Editing a minibinder against a YolD-like protein

The starting design was a helical minibinder of 94 residues that lay with its first helix across a YolD-like protein, reaching from a charged loop on the target to a largely hydrophobic patch formed by its helices and strands. All structures and effects described here came from computation, with nothing measured at the bench.

Target sequence: MAKAKVAKRPTRDEFELEELGNQLVDAKNEDSEILLTVWGRSEQVRGVIVNMDSRTRLVHVQDAEVLNKVPFMDIMRVDYPRD

Starting binder: SPEERRRAEFREILGGAFVWAKVIYLTTDDEEEKRAAVGNRERARPLLRALRASDPEAVIRVAERYLAKIPEEDPHSRRATEGYIAEMRRVAAQ

In silico complex, binder last:
Amino acid sequence: MAKAKVAKRPTRDEFELEELGNQLVDAKNEDSEILLTVWGRSEQVRGVIVNMDSRTRLVHVQDAEVLNKVPFMDIMRVDYPRD
Amino acid sequence: SPEERRRAEFREILGGAFVWAKVIYLTTDDEEEKRAAVGNRERARPLLRALRASDPEAVIRVAERYLAKIPEEDPHSRRATEGYIAEMRRVAAQ
Repeated sequence: MAKAKVAKRPTRDEFELEELGNQLVDAKNEDSEILLTVWGRSEQVRGVIVNMDSRTRLVHVQDAEVLNKVPFMDIMRVDYPRD
Repeated sequence: SPEERRRAEFREILGGAFVWAKVIYLTTDDEEEKRAAVGNRERARPLLRALRASDPEAVIRVAERYLAKIPEEDPHSRRATEGYIAEMRRVAAQ
């Protein structure tokens, strides 16, 4: 089956990626609740980072009983929820 | 240009690998993971150098090594790397 043409993930430079990485490190080490904008998903991923899976490069985000596994490279933006 | 776009995409993959290694180093309590993260970051430096030198055969060699390390959970990065390898093979064949 030929795949439909899919919009490409926006390409980021090393500075943008470094800033994103720093935000994730801070969120993980502070146990902060975050809101992730994820390429290819219409809804943001909300929760607390409970694991960084080194081999799969998945960030594990827990929201109550829901665990979301998000590829690091698909995370486009990190926000802190308000209200 | 398409060539510049593919090169930028591959450079992003390398940048992501650098950043991810740092993320793991700064968030893990596992000493072996810390050592692996440092090693992974250091192994990527020659690839950036090869990319800048415009040596397609050197880039192919190092990019194929990196392709093996891209997890199945990130298929976009895998496709971008495969595309760049194919481009470099075309360049090498003239």

At the charged end, binder Glu9 formed a salt bridge with target Lys8, and binder Glu12 with target Arg12. Further along, the binder's Val19, Trp20, Val23, Ile24, Leu26 and Thr27 covered a surface that included target Leu17, Val25, Met52, Val59 and Phe72. Alongside them, binder Lys22 paired with target Glu18. Each variant was made from the best design up to that point, called the parent sequence, and every edit was in the binder.

The first variant had lysine in place of Glu33, a second-helix residue that only grazed target Ser54. It was expected to be a stronger binder and became the parent sequence. The lysine made the same marginal contact, so direct interactions did not explain the gain, although the charge reversal may have acted at longer range.

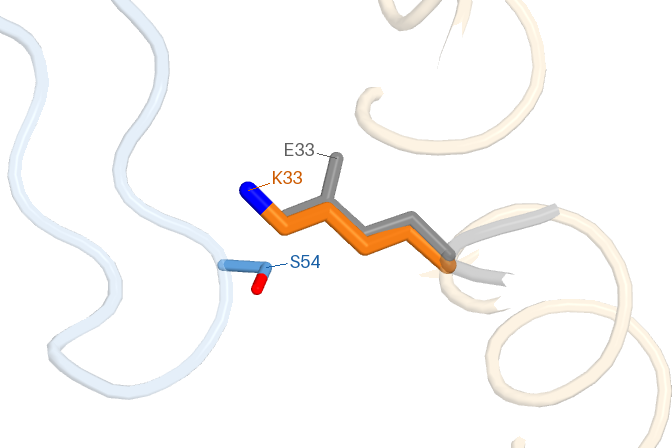
Lysine in place of Glu33 near target Ser54, with the old side chain gray, the new one orange and the target blue. Only one of the repeated predictions is pictured each time, with dashes for its possible hydrogen bonds; the description keeps to bonds found in a majority of the models.

Next came leucine in place of Arg11 and tyrosine in place of Leu26, both on the first helix. Arg11 had formed a salt bridge with target Glu14, while Leu26 rested on target Val25 and hydrogen-bonded through its backbone to target Asn29. The pair was expected to give a weaker binder. Tyrosine kept the contacts at position 26, but Leu11 had no lasting partner, and binder Leu48 and Arg52 came away from target Glu14 and Phe15. Losing the charge pair was a plausible cause, though neither edit was tested alone.

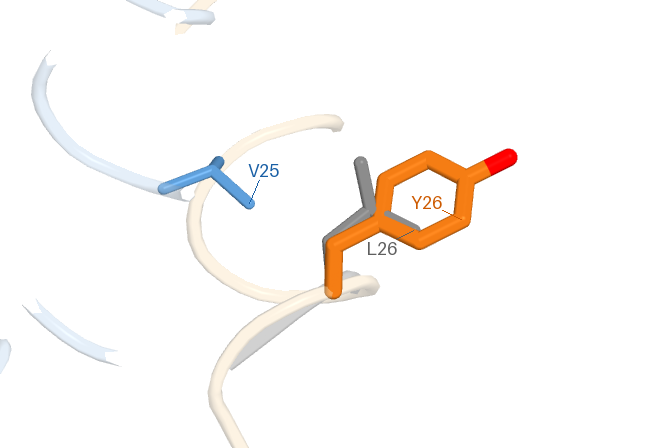
Tyrosine in place of Leu26, beside target Val25.

Glutamate in place of Gly39 changed a second-helix position with no regular target contact. The expectation was a weaker binder. The glutamate found no partner either, and a salt bridge between binder Asp74 and target Arg57 disappeared, suggesting an indirect effect.

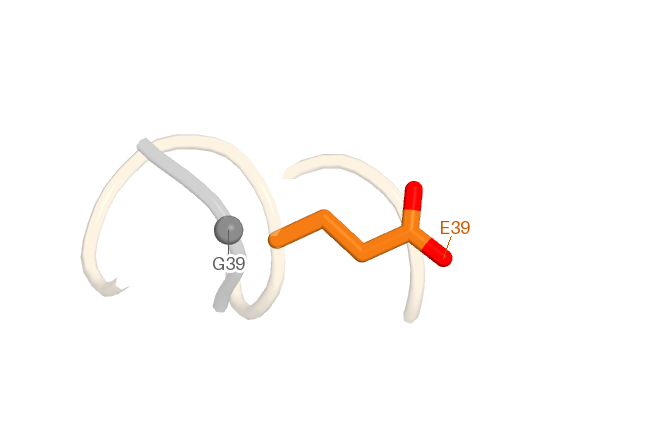
Glutamate in place of Gly39, with no target residue near enough to draw.

Near the start of the first helix, glutamate went in place of Arg5, which had no settled contact with the target. This variant was expected to be a weaker binder. Glu5 only brushed target Lys8, without forming a salt bridge. Binder Pro71 and Glu73 gained contacts around target Thr56, but binder Glu12, Leu48 and Arg52 lost theirs with target Arg9, Glu14 and Phe15, respectively, perhaps reflecting an unfavorable shift in how the binder sat.

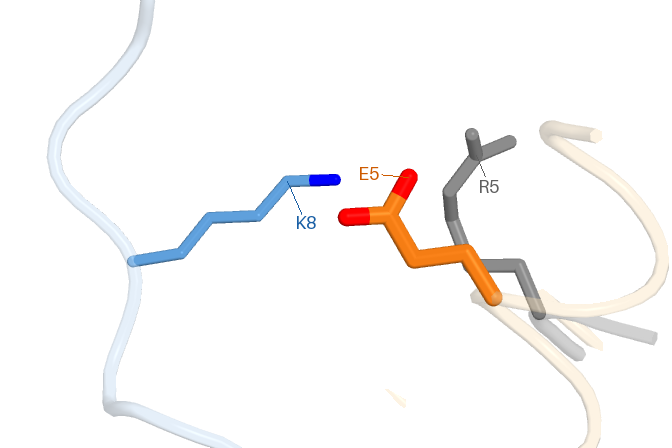
Glutamate in place of Arg5, near target Lys8.

Another variant combined asparagine in place of Ile24 with tyrosine in place of Arg41. Ile24 had lain against target Met52 and Ser54, and Arg41, on the second helix, just reached target Glu18. A much weaker binder was expected. Asn24 kept only the serine contact, Tyr41 made no stable contact, and binder Glu12 and Arg52 let go of target Arg9 and Phe15. A polar amide is a poor substitute for a hydrocarbon against methionine, which probably contributed, but the tyrosine could have shared the blame.

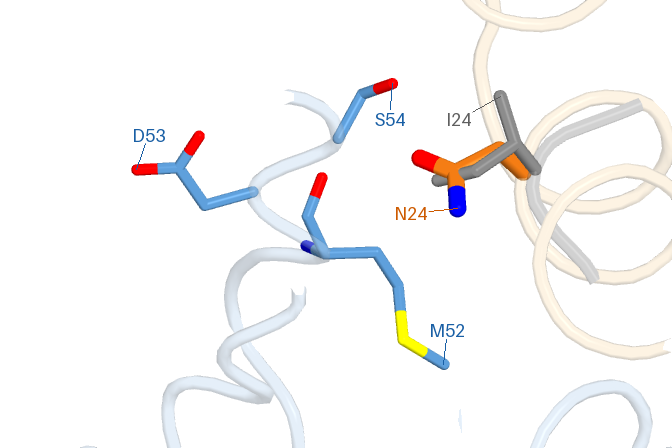
Asparagine in place of Ile24, with target Met52, Asp53 and Ser54.

Valine in place of Arg11 was then paired with isoleucine in place of Val23. The arginine had bridged to target Glu14, and Val23 had sat against target Gly21, Val25 and Met52. The result was expected to be a weaker binder. Ile23 kept those neighbors and also reached target Phe72, but Val11 lost the salt bridge, and binder Arg52 left target Phe15. Both variants lacking Arg11 had now fallen behind, hinting that its charge mattered.

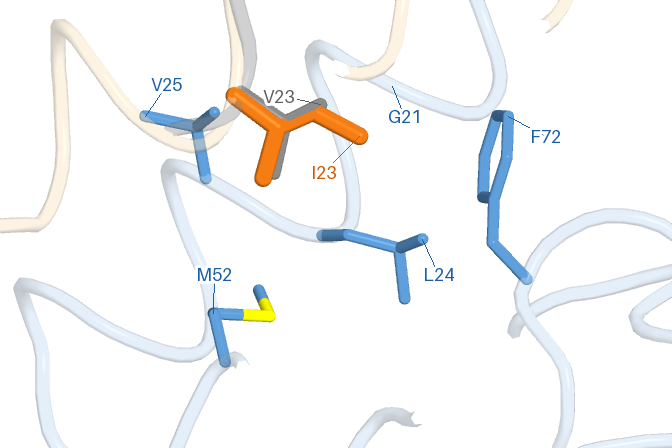
Isoleucine in place of Val23, among target Gly21, Leu24, Val25, Met52 and Phe72.

Isoleucine in place of Ala17 enlarged a first-helix residue that lightly touched target Arg57. It was expected to make a weaker binder. The contact stayed just as slight, so the branched side chain apparently added no useful packing and may have been harder to accommodate.

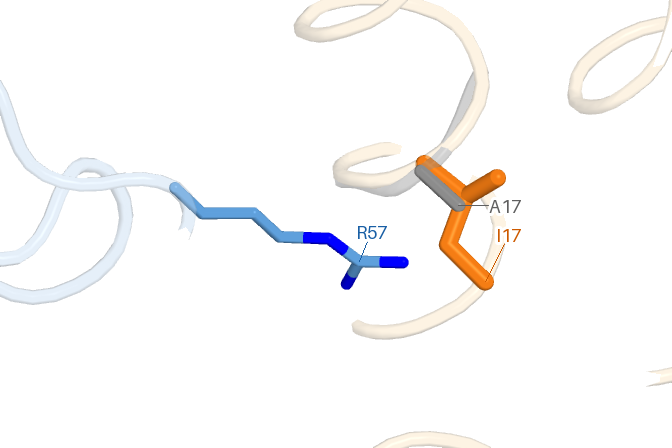
Isoleucine in place of Ala17, near target Arg57.

Leucine was tried in place of Glu12. In the parent sequence, this glutamate formed salt bridges with target Arg9 and Arg12, hydrogen-bonded to the latter's backbone, and lay against target Thr11, Arg12 and Met73. The variant was expected to be a far weaker binder, and it could not be placed reliably on the target. A leucine side chain offers neither charge nor a hydrogen-bond acceptor, so the edit probably removed an anchor on the basic loop.

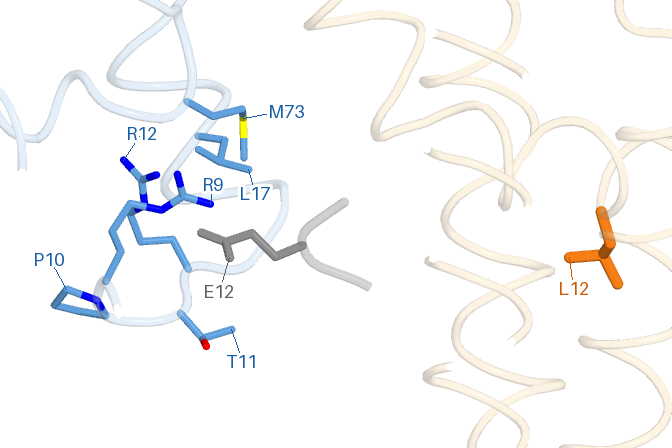
Leucine in place of Glu12, overlaid on the parent's pose, with target Arg9, Thr11, Arg12 and Met73.

Serine in place of Trp20 came together with alanine in place of Thr27. The tryptophan had contacted target Met52, Ser54, Arg57, Val59 and Phe72 and hydrogen-bonded to the Ser54 backbone, while the threonine had touched target Val25, Lys28 and Met52. This combination was expected to be a much weaker binder, with no dependable bound arrangement. Serine could hardly fill the space of an indole ring, making that the likelier cause, although the two edits were not separated.

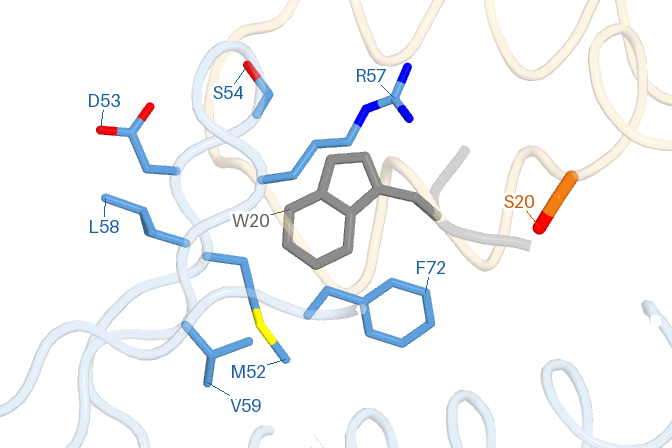
Serine in place of Trp20, overlaid on the parent's pose, with target Met52, Ser54, Arg57, Val59 and Phe72.

Leucine in place of Gly16 was combined with tyrosine in place of Leu26. Gly16 had faintly touched target Leu17, Arg57, Phe72 and Met73, and Leu26 had met target Val25 and Asn29. A weaker binder was expected. Leu16 settled against target Leu17, Phe72 and Met73, and Tyr26 preserved the old contacts, but binder Glu12 lost its packing with Met73. The new leucine may have crowded that glutamate, though a cost from tyrosine could not be excluded.

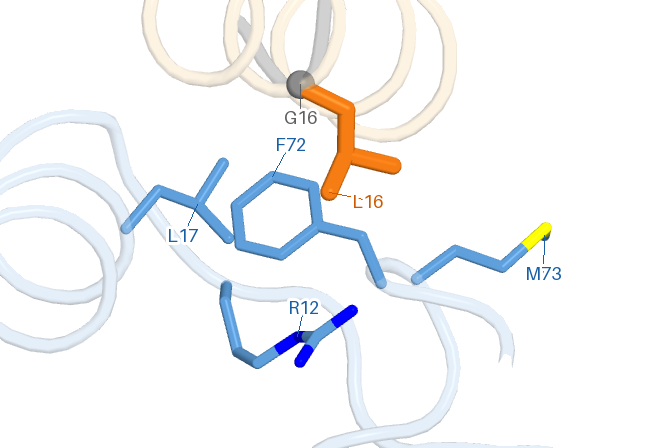
Leucine in place of Gly16, with target Arg12, Leu17, Phe72 and Met73.

The next variant carried tryptophan in place of Glu12 and valine in place of Lys22. Glu12 had held target Arg9 and Arg12, while Lys22 had a salt bridge to target Glu18 and a hydrogen bond to target Asn22. It was expected to be a far weaker binder, and no trustworthy placement emerged. Both edits removed complementary charges. Together with the earlier leucine result, this suggested that hydrophobic bulk could not stand in for the carboxylate at position 12.

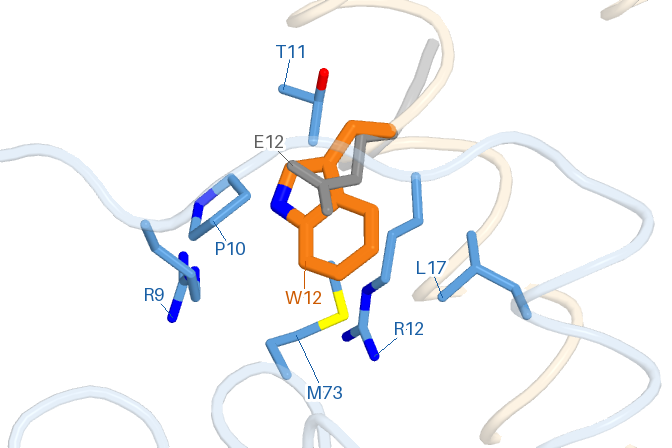
Tryptophan in place of Glu12, with target Arg9, Thr11, Arg12 and Met73.

Glutamine in place of Asn40 and leucine in place of Pro56 altered the second and third helices, where neither old residue consistently touched the target. The variant was expected to be a stronger binder, and both edits joined Lys33 in the parent sequence. The new residues also stayed off the target. Elsewhere, binder Arg11 gained packing and a salt bridge with target Asp13, while binder Arg52 lost target Glu14 and Phe15 and binder Asp74 lost target Arg57. Glutamine and leucine generally suit helices better than asparagine and proline, so one or both may have helped through the fold.

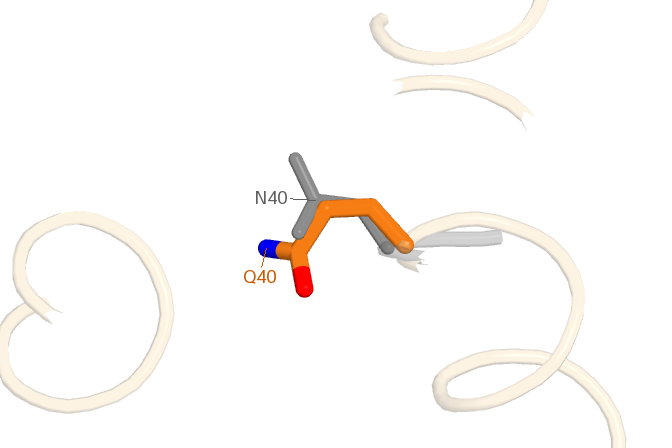
Glutamine in place of Asn40, with no target residue in drawing range.

On this new parent sequence, glutamate in place of Gly39 was tested with alanine in place of Val91, in the fourth helix. Neither original residue had a persistent target contact. The expected result was a weaker binder. The replacements made no such contact either, but binder Arg11 and Arg41 lost their salt bridges to target Asp13 and Glu18, while those of binder Arg52 and Asp74 returned. That exchange may have been a poor trade.

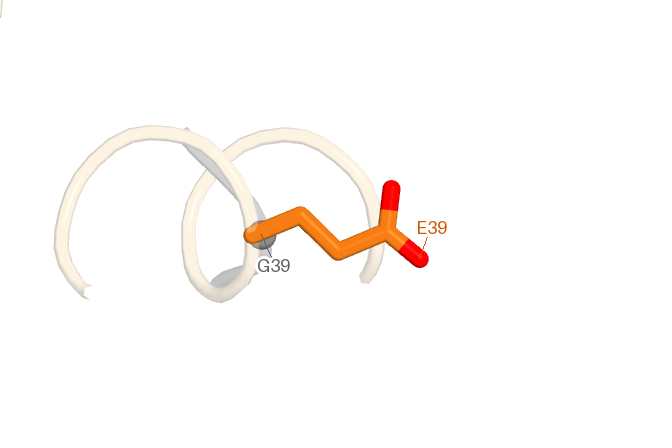
Glutamate in place of Gly39, with no target residue close by.

Isoleucine in place of Phe10, on the first helix, came with proline in place of Asp29, in the following loop. Neither site was engaged with the target. This variant was expected to be about as strong a binder as the parent sequence, which was retained. Both positions remained unengaged, consistent with the lack of change.

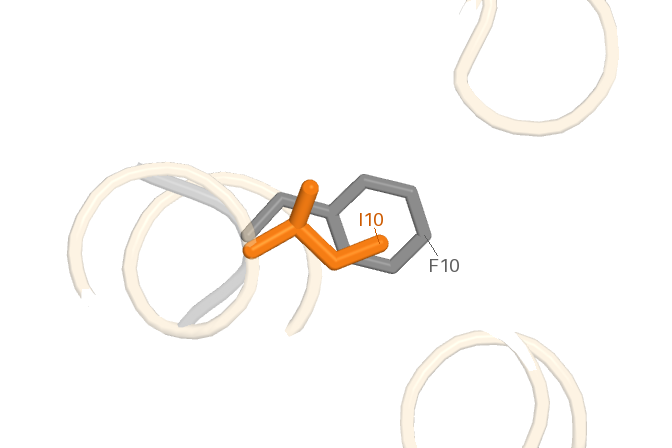
Isoleucine in place of Phe10, with no target residue near enough to show.

Glutamate in place of Gly39, which still had no target partner, was then tried alone on the current parent sequence. Again a weaker binder was expected. Glu39 stayed off the target, and binder Arg79 gained a contact with target Arg55. The contacts did not explain the decline, but it evidently did not require the edit at position 91.

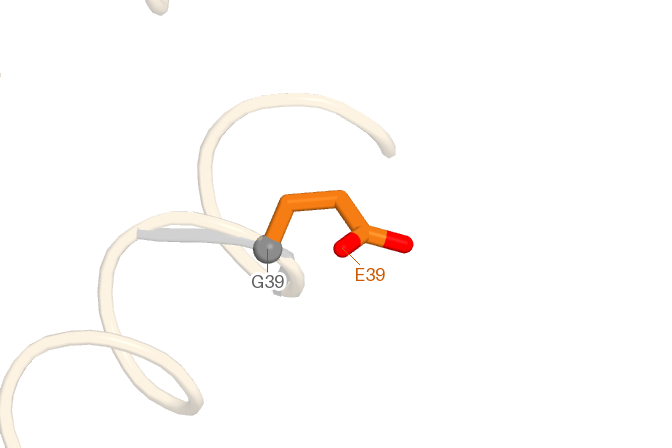
Glutamate in place of Gly39, too far from the target for any of its residues to appear.

Glutamate in place of Asp55 lengthened a loop residue that had no steady hold on the target. This was expected to produce a weaker binder. Glu55 gained no partner, but binder Ala58, Arg61 and Val62 gathered on target Glu14, and binder Arg11 and Arg41 lost target Asp13 and Glu18. Aspartate often caps the start of a helix, so even this conservative edit may have repositioned the third helix.

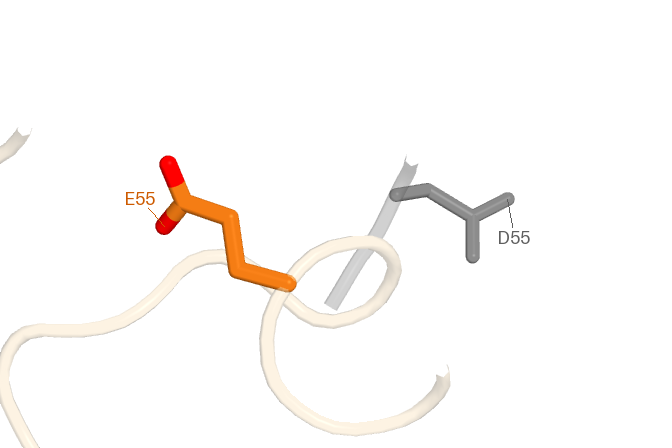
Glutamate in place of Asp55, with the parent overlaid on the variant's pose and no target residue in range.

Valine in place of Gly15 added a side chain where the first helix skimmed target Glu14 and Leu17. The variant was expected to be a weaker binder. Valine made fuller contact with both, but binder Arg11 lost target Asp13, and binder Trp20 lost its hydrogen bond to target Ser54. In this sequence, the extra bulk may have nudged the helix away from more useful interactions.

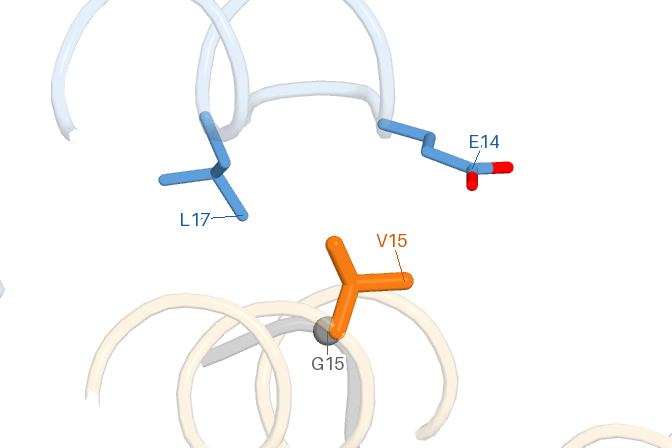
Valine in place of Gly15, beside target Glu14 and Leu17.

Glutamine in place of Gly15 was combined with tyrosine in place of Val19. The glycine had grazed target Glu14 and Leu17, and the valine had nestled against target Leu17, Glu18 and Phe72. Together they were expected to yield a weaker binder. Gln15 hydrogen-bonded to target Glu14 and binder Glu87 paired with target Arg57, but Tyr19 missed Phe72. Binder Arg11 also lost target Asp13, and binder Glu12 no longer lay against target Arg12. The larger side chains possibly fitted this close-set stretch poorly.

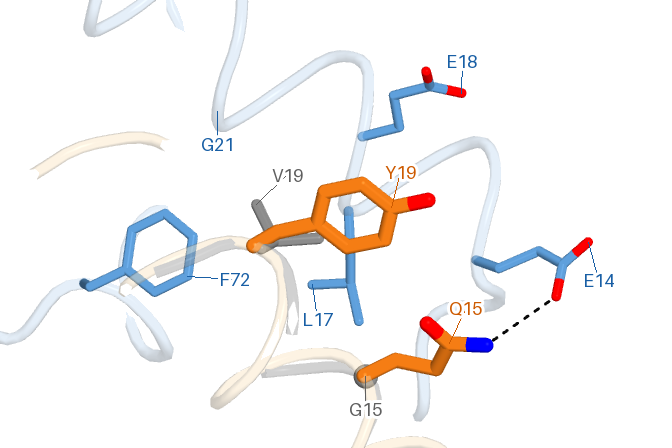
Tyrosine in place of Val19 and glutamine in place of Gly15, with target Glu14, Leu17, Glu18, Gly21 and Phe72.

Valine in place of Gly15 was also paired with glutamate in place of Gly39. The first glycine had skimmed target Glu14 and Leu17, and the second had no target partner. The variant was expected to be a binder of roughly unchanged strength and was not adopted. Val15 pressed on both neighbors, Glu39 remained free, and binder Asp74 and Ser77 gained polar contacts with target Arg57, while the salt bridges from binder Arg11 to target Asp13 and binder Arg41 to target Glu18 were lost. The gains may have offset the losses. Each edit had hurt alone, so their effects did not simply add.

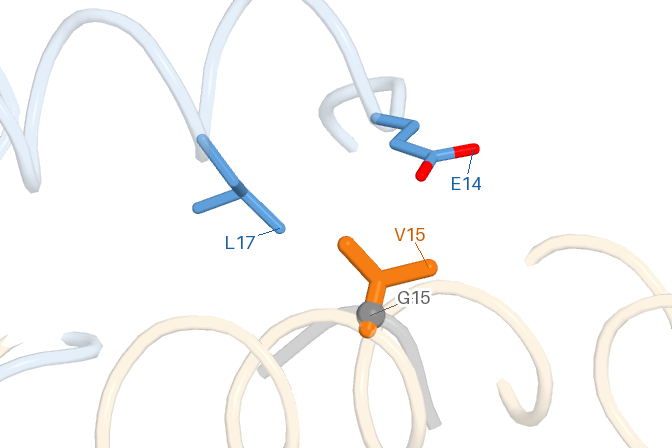
Valine in place of Gly15, with target Glu14 and Leu17.

The best design overall had lysine in place of Glu33, glutamine in place of Asn40 and leucine in place of Pro56. It was expected to be a far stronger binder than the starting design, and its interface was modelled with confidence.

Final binder: SPEERRRAEFREILGGAFVWAKVIYLTTDDEEKKRAAVGQRERARPLLRALRASDLEAVIRVAERYLAKIPEEDPHSRRATEGYIAEMRRVAAQ

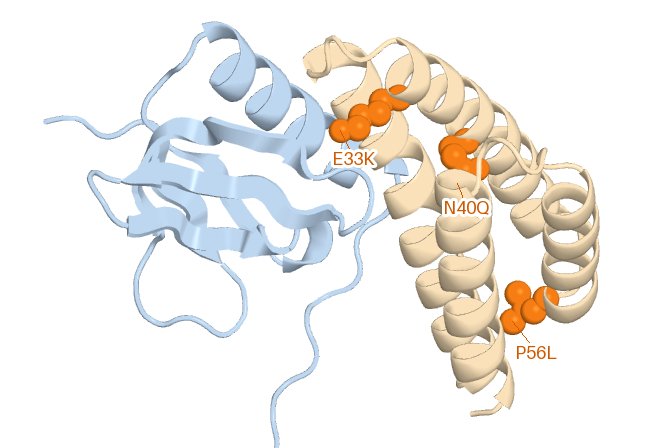
The final complex, with the target pale blue, the binder pale orange and the side chains that differ from the start as orange spheres.

The predictions favored a binder whose first helix matched the target's charges and covered its hydrophobic patch. That meant glutamate at position 12 for target Arg9 and Arg12, the clearest requirement from a single edit. Combined edits also supported arginine at 11 for target Asp13 and Glu14, a large aromatic tryptophan at 20 among target Met52, Val59 and Phe72, and a hydrophobic isoleucine at 24. The favored interface retained the binder's charged Glu9 and Lys22 opposite target Lys8 and Glu18, compact valines at 19 and 23, and Leu26 and Thr27 over target Val25.

The predictions generally went against removing those charges, enlarging the small residues at 15, 16 and 17, or placing glutamate at 5, 39 or 55, even when new contacts appeared. The gains in predicted binding came from keeping the first helix intact and editing the supporting helices, at positions with little or no contact with the target.